# Fitting a minibinder to a Pseudomonas CdiI immunity protein

The surface covered here is a patchwork of helices and loops, with exposed tyrosines in one region and glutamates in another. It belongs to a CdiI immunity protein domain-containing protein from Pseudomonas, of which the sequence may be a single domain. A 65-residue minibinder lies across it, making contact through an N-terminal loop and, chiefly, its first two helices.

Target sequence: MNKPLTELQQFFGAYFNQDWTEEYSSADEVIDSFLQDSSKDVIISVKKEILELINSYTNESDLQENLLYEQYCYYYYSHQWPSGLLWLSHIMKKFDKYLNTMKF

Starting binder: MKRKRLSYKEKLRFLEEEFLPFLASLEEAGFTEEEKKEFQRLLAQGKEYQEAAKRIVEERLKRKA

Predicted complex (target, then binder):
Amino acid sequence: MNKPLTELQQFFGAYFNQDWTEEYSSADEVIDSFLQDSSKDVIISVKKEILELINSYTNESDLQENLLYEQYCYYYYSHQWPSGLLWLSHIMKKFDKYLNTMKF
Amino acid sequence: MKRKRLSYKEKLRFLEEEFLPFLASLEEAGFTEEEKKEFQRLLAQGKEYQEAAKRIVEERLKRKA
């Protein structure tokens, strides 16, 4: 019996897949592509799950492992960000900015 | 040369129909949970699927020797 993928797993696993650098020049381009491809409801759901993830881990090593092994995120964020908390917070900020422009 | 972007649907199809089934197949081939994690680490470093799996099998054989 297959467990259905969460919205977070779909975001990270589909967009930050192992070959993501063949499509995109930066992680911010990946995030922007997801925003352009996704409905408001999906973006809100992923943001909620990111916040839940941040609240679940106070240890950077545990957060890093969760992102790779459970969320299938194949971006080495530590290359450009001091912590997963800071990178995930950046993602949520980009989501909020985009959602503000979508206000209808 | 600009790389053509895959649609959301195409990306999701790859995840669900190729990547995750391959990862599950490693368990059927006898990979331990730690070996599966090592496979995922090698992919994150840019290794291809078969090279990553081969390296893990080779490491396993060294431990048996």

All structures and binding effects are computed estimates that only experiment could confirm. Each step makes substitutions in the binder and compares the variant with the best design so far.

## 1. Phe19 to Glu and Lys37 to Val

Phe19, in the first helix, rests against target Tyr72 and Tyr74; Lys37, in the second, lies on target Tyr69. With both replaced, binding is expected to decrease, and the pair is dropped. No reliable binding arrangement emerges. A carboxylate may suit the aromatic patch poorly, or valine may be too short.

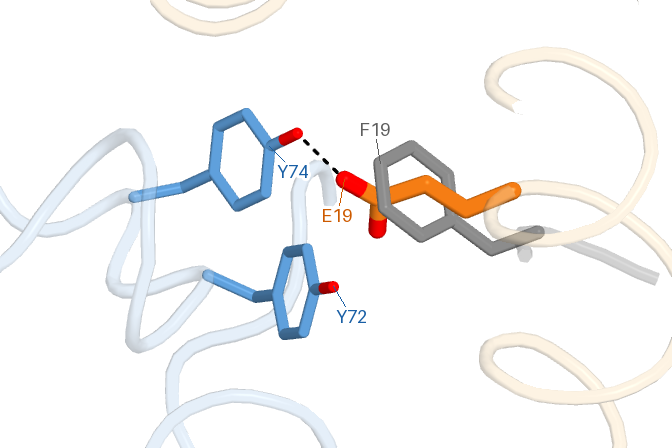
Phe19 to Glu near target Tyr72 and Tyr74, with the old side chain gray, the new one orange and target residues blue. In every panel, a dashed line is a polar contact in that particular model; the discussion ignores those that don't recur across predictions.

## 2. Leu12 to Met

Leu12, in the first helix, leans on target Gln10. Following the change to methionine, the binder is predicted to bind more strongly, and Met12 is kept. It touches the same glutamine, while binder Ala44 loses target Tyr76. The flexible side chain may settle more comfortably, but the contacts do not explain the gain.

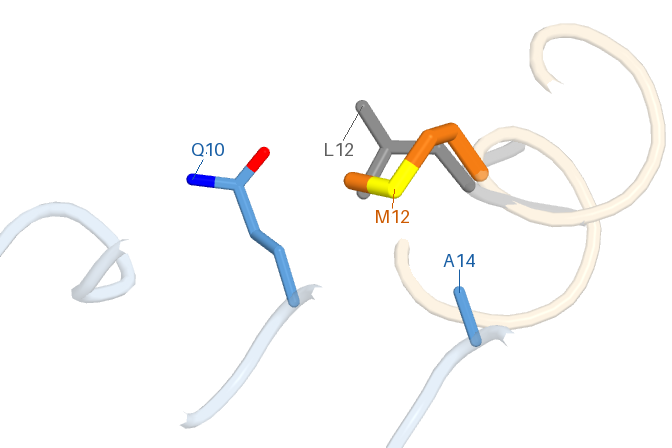
Leu12 to Met beside target Gln10 and Ala14.

## 3. Tyr8 to Leu and Leu43 to His

Tyr8, in the first helix, hydrogen-bonds to target Gln10 and contacts Tyr15; Leu43, in the second, sits against target Gln18 and Tyr74. The substitutions compromise predicted affinity and are discarded. Leu8 retains Tyr15 but cannot hydrogen-bond through its side chain. His43 keeps both neighbors and adds a hydrogen bond to Tyr74. Losing polarity at one site or gaining it at the other could be responsible.

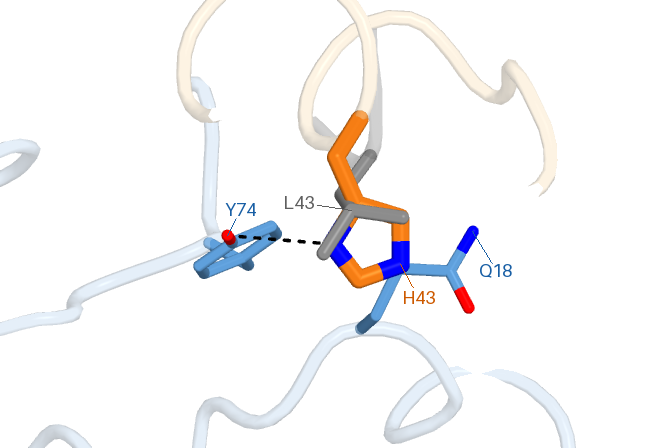
Leu43 to His with target Gln18 and Tyr74.

## 4. Gln40 to Asn

Gln40, in the second helix, lies against target Tyr69. Once asparagine takes its place, binding is expected to fall sharply, so glutamine stays. The variant finds no dependable placement. Shortening the side chain probably removes nonpolar contact and draws the amide into a spot that suits it poorly.

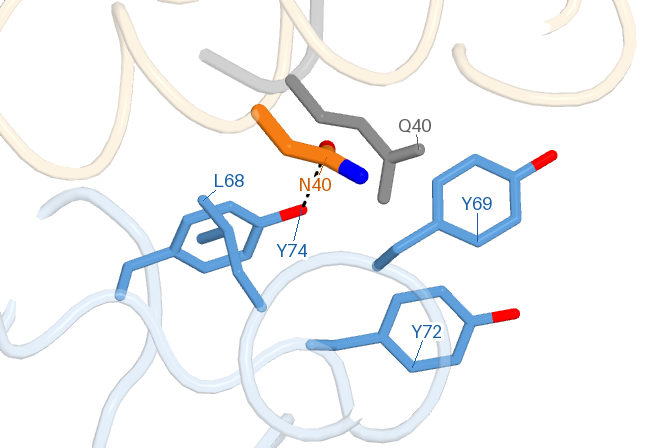
Gln40 to Asn among target Leu68, Tyr69, Tyr72 and Tyr74.

## 5. Lys11 to Arg and Arg41 to Met

Lys11, in the first helix, contacts target Ala14, Tyr15 and Tyr24, hydrogen-bonds to Tyr24 and forms a salt bridge with Glu23. Arg41, in the second, touches and hydrogen-bonds to target Tyr69. Following both substitutions, modelled binding is weaker, and neither is kept.

Arg11 preserves the lysine's interactions and adds a hydrogen bond to the Ala14 backbone. Met41 only grazes the target, and binder Leu6 loses its packing against target Glu23. The lost hold on Tyr69 is a plausible cause, though it is not tested alone.

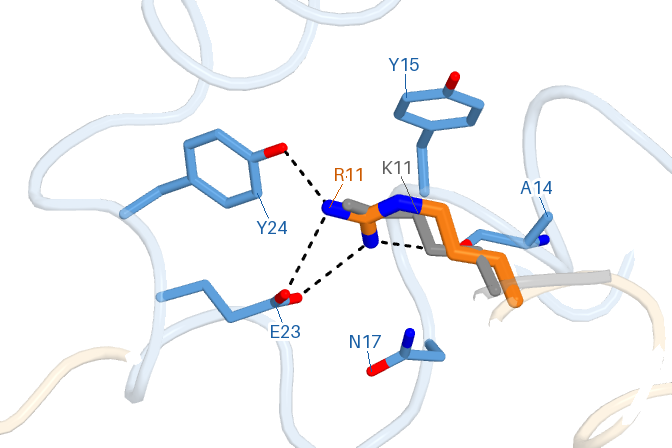
Lys11 to Arg with target Ala14, Tyr15, Asn17, Glu23 and Tyr24.

## 6. Glu48 to Ala

Glu48, in the loop after the second helix, just brushes target Gln18. The substitution lowers computed affinity and is set aside. Alanine is equally marginal, and binder Leu23 gains contact with target Tyr72, so the interface offers no clear explanation.

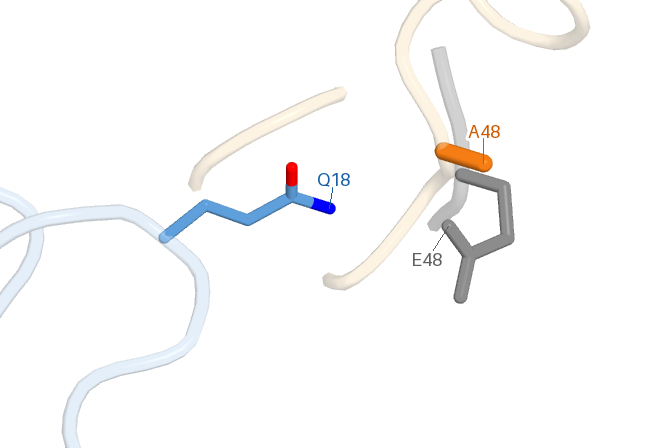
Glu48 to Ala near target Gln18.

## 7. Lys4 to Pro

Lys4, in the N-terminal loop, scarcely reaches target Glu23. With proline here, binding is expected to increase, and Pro4 joins Met12 in the best design so far. Proline also makes little contact, but binder Lys2 now meets target Glu22. The ring restricts backbone rotation and may hold the loop in a useful shape.

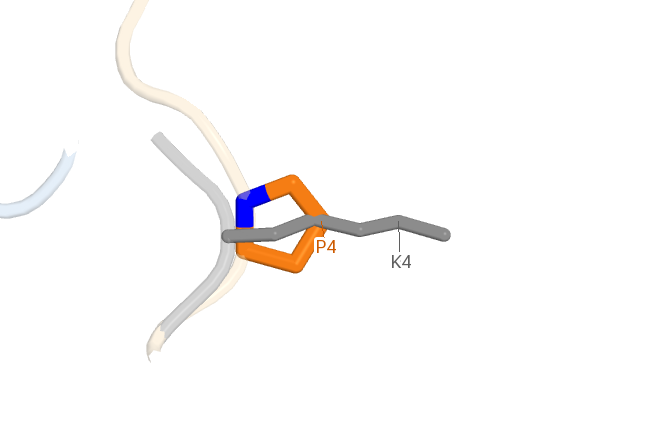
Lys4 to Pro, with no target residue close enough to be drawn.

## 8. Phe19 to Tyr and Gln40 to Arg

Phe19 contacts target Tyr72 and Tyr74, and Gln40 contacts target Tyr69. Following these substitutions, predicted binding is much weaker, and both are dropped. Tyr19 hydrogen-bonds to Tyr74 but gives up Tyr72, while Arg40 extends to target Leu68. Binder Arg41 and Ala44 lose their packing on Tyr69 and Tyr74, respectively. The larger polar groups may together disturb the fit against the tyrosines.

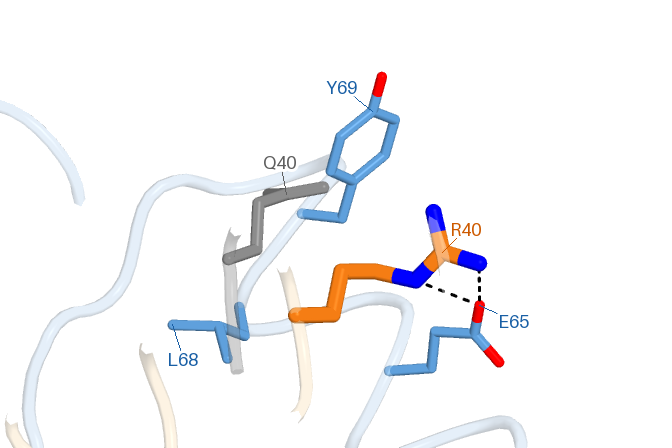
Gln40 to Arg near target Glu65, Leu68 and Tyr69, with the old binder laid onto the new pose.

## 9. Lys47 to Pro

Lys47, in the loop after the second helix, has no lasting contact with the target. The substitution compromises modelled affinity and is not retained. Proline skims target Thr21, binder Gln50 gains a hydrogen bond to the backbone of target Gln18, and binder Tyr49 leaves that glutamine. Here the ring may impose a less suitable turn.

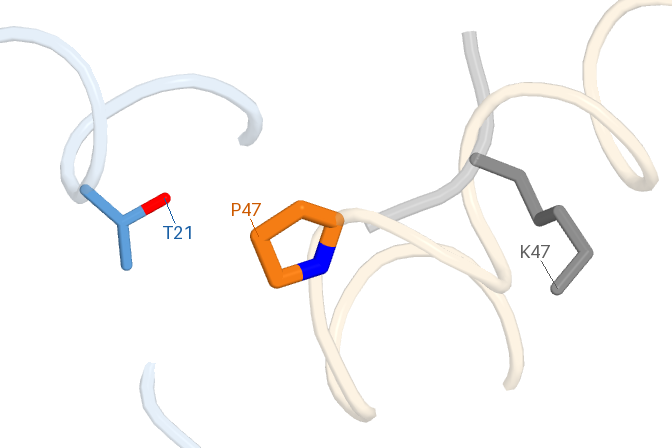
Lys47 to Pro near target Thr21, with the old binder laid onto the new pose.

## 10. Leu6 to Ser and Phe19 to Ile

Leu6, in the N-terminal loop, touches target Glu23 and hydrogen-bonds to it through the backbone; Phe19 rests on target Tyr72 and Tyr74. Once both are changed, binding is expected to decrease, and the pair is left behind.

Ser6 adds a side-chain hydrogen bond to Glu23, with which binder Arg3 gains a salt bridge, though binder Lys2 loses target Glu22. Ile19 leaves Tyr72 and hardly reaches Tyr74, suggesting that lost aromatic packing outweighs the polar gains.

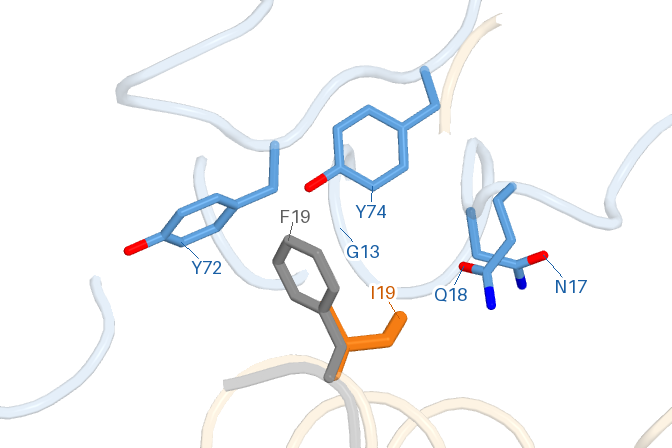
Phe19 to Ile with target Gly13, Asn17, Gln18, Tyr72 and Tyr74.

## 11. Leu43 to Phe

Leu43 sits against target Tyr74. Following the change to phenylalanine, the binder is predicted to bind more weakly, so leucine remains. The ring contacts target Gln18 instead, while binder Glu16 and Tyr49 lose target Leu5 and Gln18, respectively. As histidine also appears in a lower-ranked variant, leucine may fit here better than a flat ring.

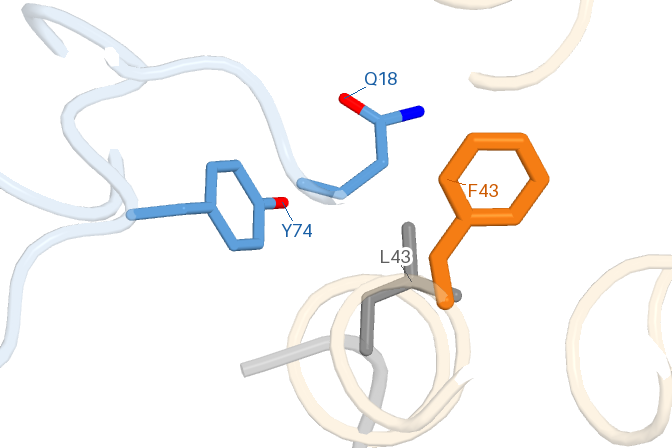
Leu43 to Phe beside target Gln18 and Tyr74.

## 12. Ala44 to Glu

Ala44, in the second helix, nestles against target Leu68 and Tyr74. The substitution severely compromises predicted affinity and is discarded. Glutamate hydrogen-bonds to target His79 and the Tyr76 backbone, but the whole binder shifts. Despite fresh contacts elsewhere, binder Arg3, Glu16 and Lys37 lose interactions with target Glu22, Leu5 and Tyr69, respectively. The original site probably cannot accommodate a long, charged side chain.

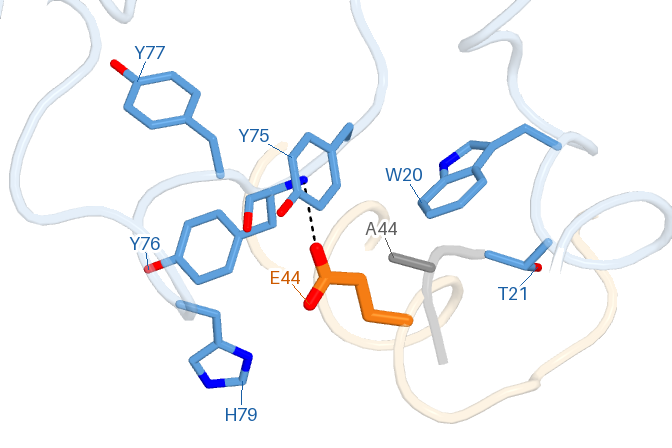
Ala44 to Glu near target Tyr75, Tyr76, Tyr77 and His79, with the old binder laid onto the new pose.

## 13. Leu15 to Thr

Leu15, in the first helix, fits against target Leu5, Gly13 and Ala14. With threonine here, binding is expected to drop steeply, and leucine is retained. No trustworthy complex is obtained. Glycine and alanine leave room for a nonpolar knob, a role the shorter, more polar threonine likely fills badly.

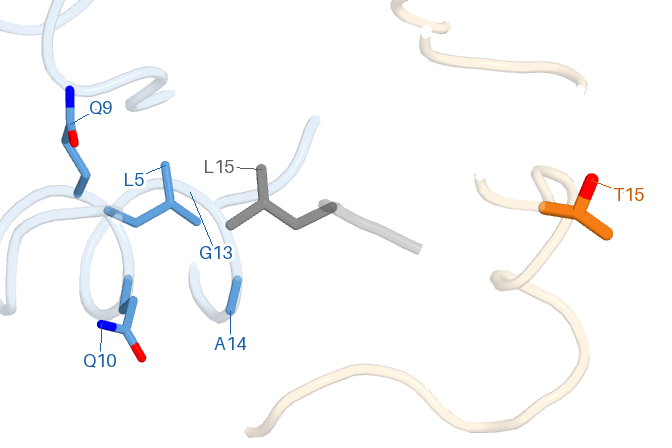
Leu15 to Thr near target Leu5, Gly13 and Ala14, with the variant laid onto the earlier design's pose.

## 14. Arg3 to His

Arg3, in the N-terminal loop, holds target Glu22 through packing, a salt bridge and a hydrogen bond between backbones. Following the change to histidine, computed binding is weaker, so arginine stays. His3 still touches and hydrogen-bonds to Glu22, but the salt bridge and backbone pairing disappear, and binder Lys2 loses target Tyr24 and Ser25. A mostly neutral ring seems a poorer match for this acidic patch.

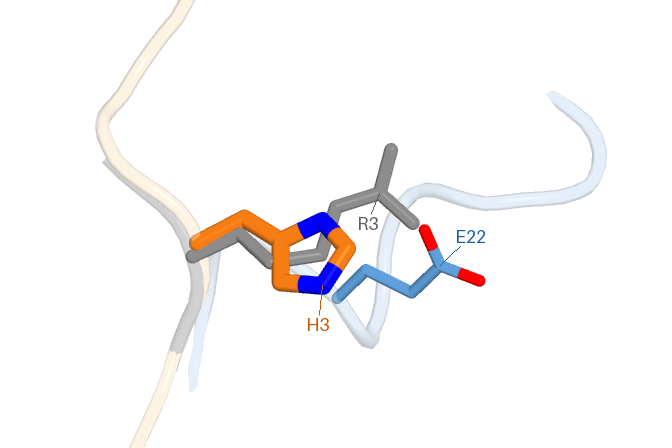
Arg3 to His beside target Glu22.

## 15. Tyr8 to His and Gln40 to Ile

Tyr8 hydrogen-bonds to target Gln10 and touches Tyr15, while Gln40 lies on target Tyr69. The substitutions boost predicted affinity, and both are carried forward.

His8 hydrogen-bonds to Tyr15 and contacts target Asp37. Ile40 spreads across target Leu68, Tyr69, Tyr72 and Tyr74, although binder Phe19 loses Tyr74, Tyr49 loses target Gln18, and Leu6 loses its backbone bond to target Glu23. A nonpolar side chain suiting this cluster would agree with the asparagine and arginine results, but His8 may share the credit.

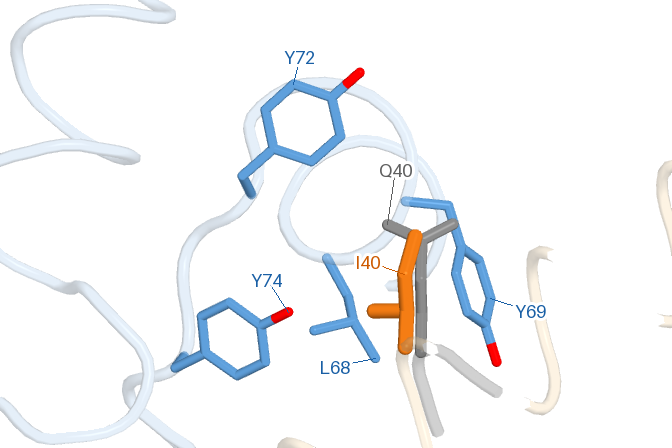
Gln40 to Ile among target Leu68, Tyr69, Tyr72 and Tyr74.

## 16. Leu6 to Ser and Phe14 to Val

Leu6 now simply rests on target Glu23, and Phe14, in the first helix, touches target Gln18. Once both are replaced, binding is expected to increase, and the pair is kept.

Ser6 hydrogen-bonds to Glu23 through backbone and side chain, binder Arg5 gains contact with that glutamate, and Val14 makes no persistent target contact. Serine's bonds may help, but they also form in step 10, so the accompanying substitutions probably matter.

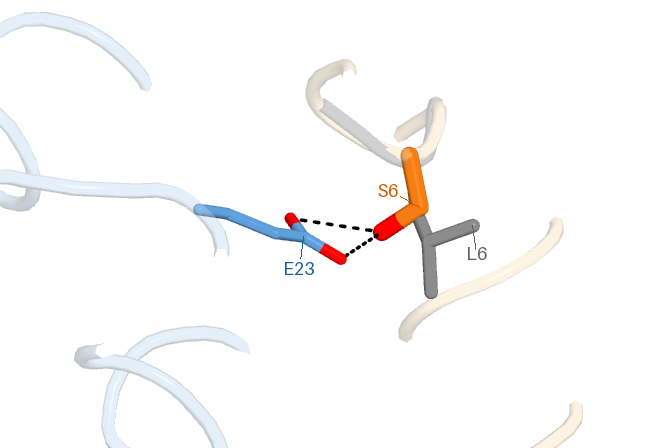
Leu6 to Ser beside target Glu23.

## What this surface asks of a binder

The best design overall carries Pro4, Ser6, His8, Met12, Val14 and Ile40. It ranks far above the start, with a confidently predicted interface.

Final binder: MKRPRSSHKEKMRVLEEEFLPFLASLEEAGFTEEEKKEFIRLLAQGKEYQEAAKRIVEERLKRKA

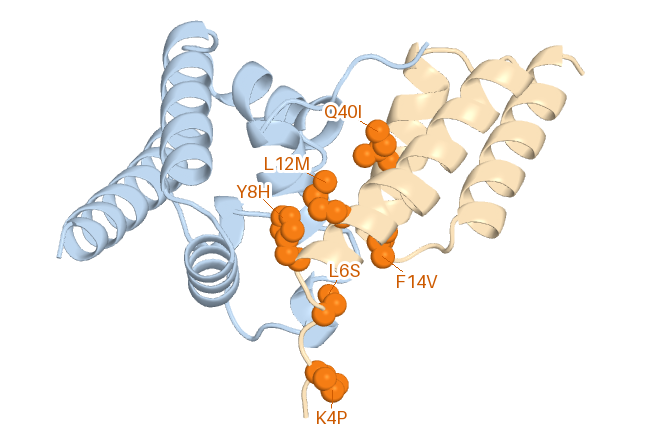
The final complex, with the target pale blue, the binder pale orange and side chains that differ from the start as orange spheres.

The predictions favor a nonpolar center. Binder Leu15 fills the space by target Leu5, Gly13 and Ala14, with Met12 nearby on target Gln10. Binder Phe19, Leu20, Leu23, Ile40, Leu43 and a small Ala44 cover the cluster of target Leu68, Tyr69, Tyr72 and Tyr74, with binder Arg41 hydrogen-bonding to Tyr69. Every variant replacing Phe19 fares worse, though each carries another substitution.

At the acidic edge, they favor positive charges and hydrogen-bond donors. Binder Arg3, Arg5 and Lys11 pair with target Glu22, Glu29 and Glu23, respectively, and Pro4 may steady the loop. Binder Ser6 and His8 add hydrogen bonds, although neither is tested alone.

They disfavor short polar residues at binder positions 15 and 40, phenylalanine at 43, glutamate at 44, histidine at 3, proline at 47 and alanine at 48. An extra hydrogen bond seldom appears to repay disturbed packing.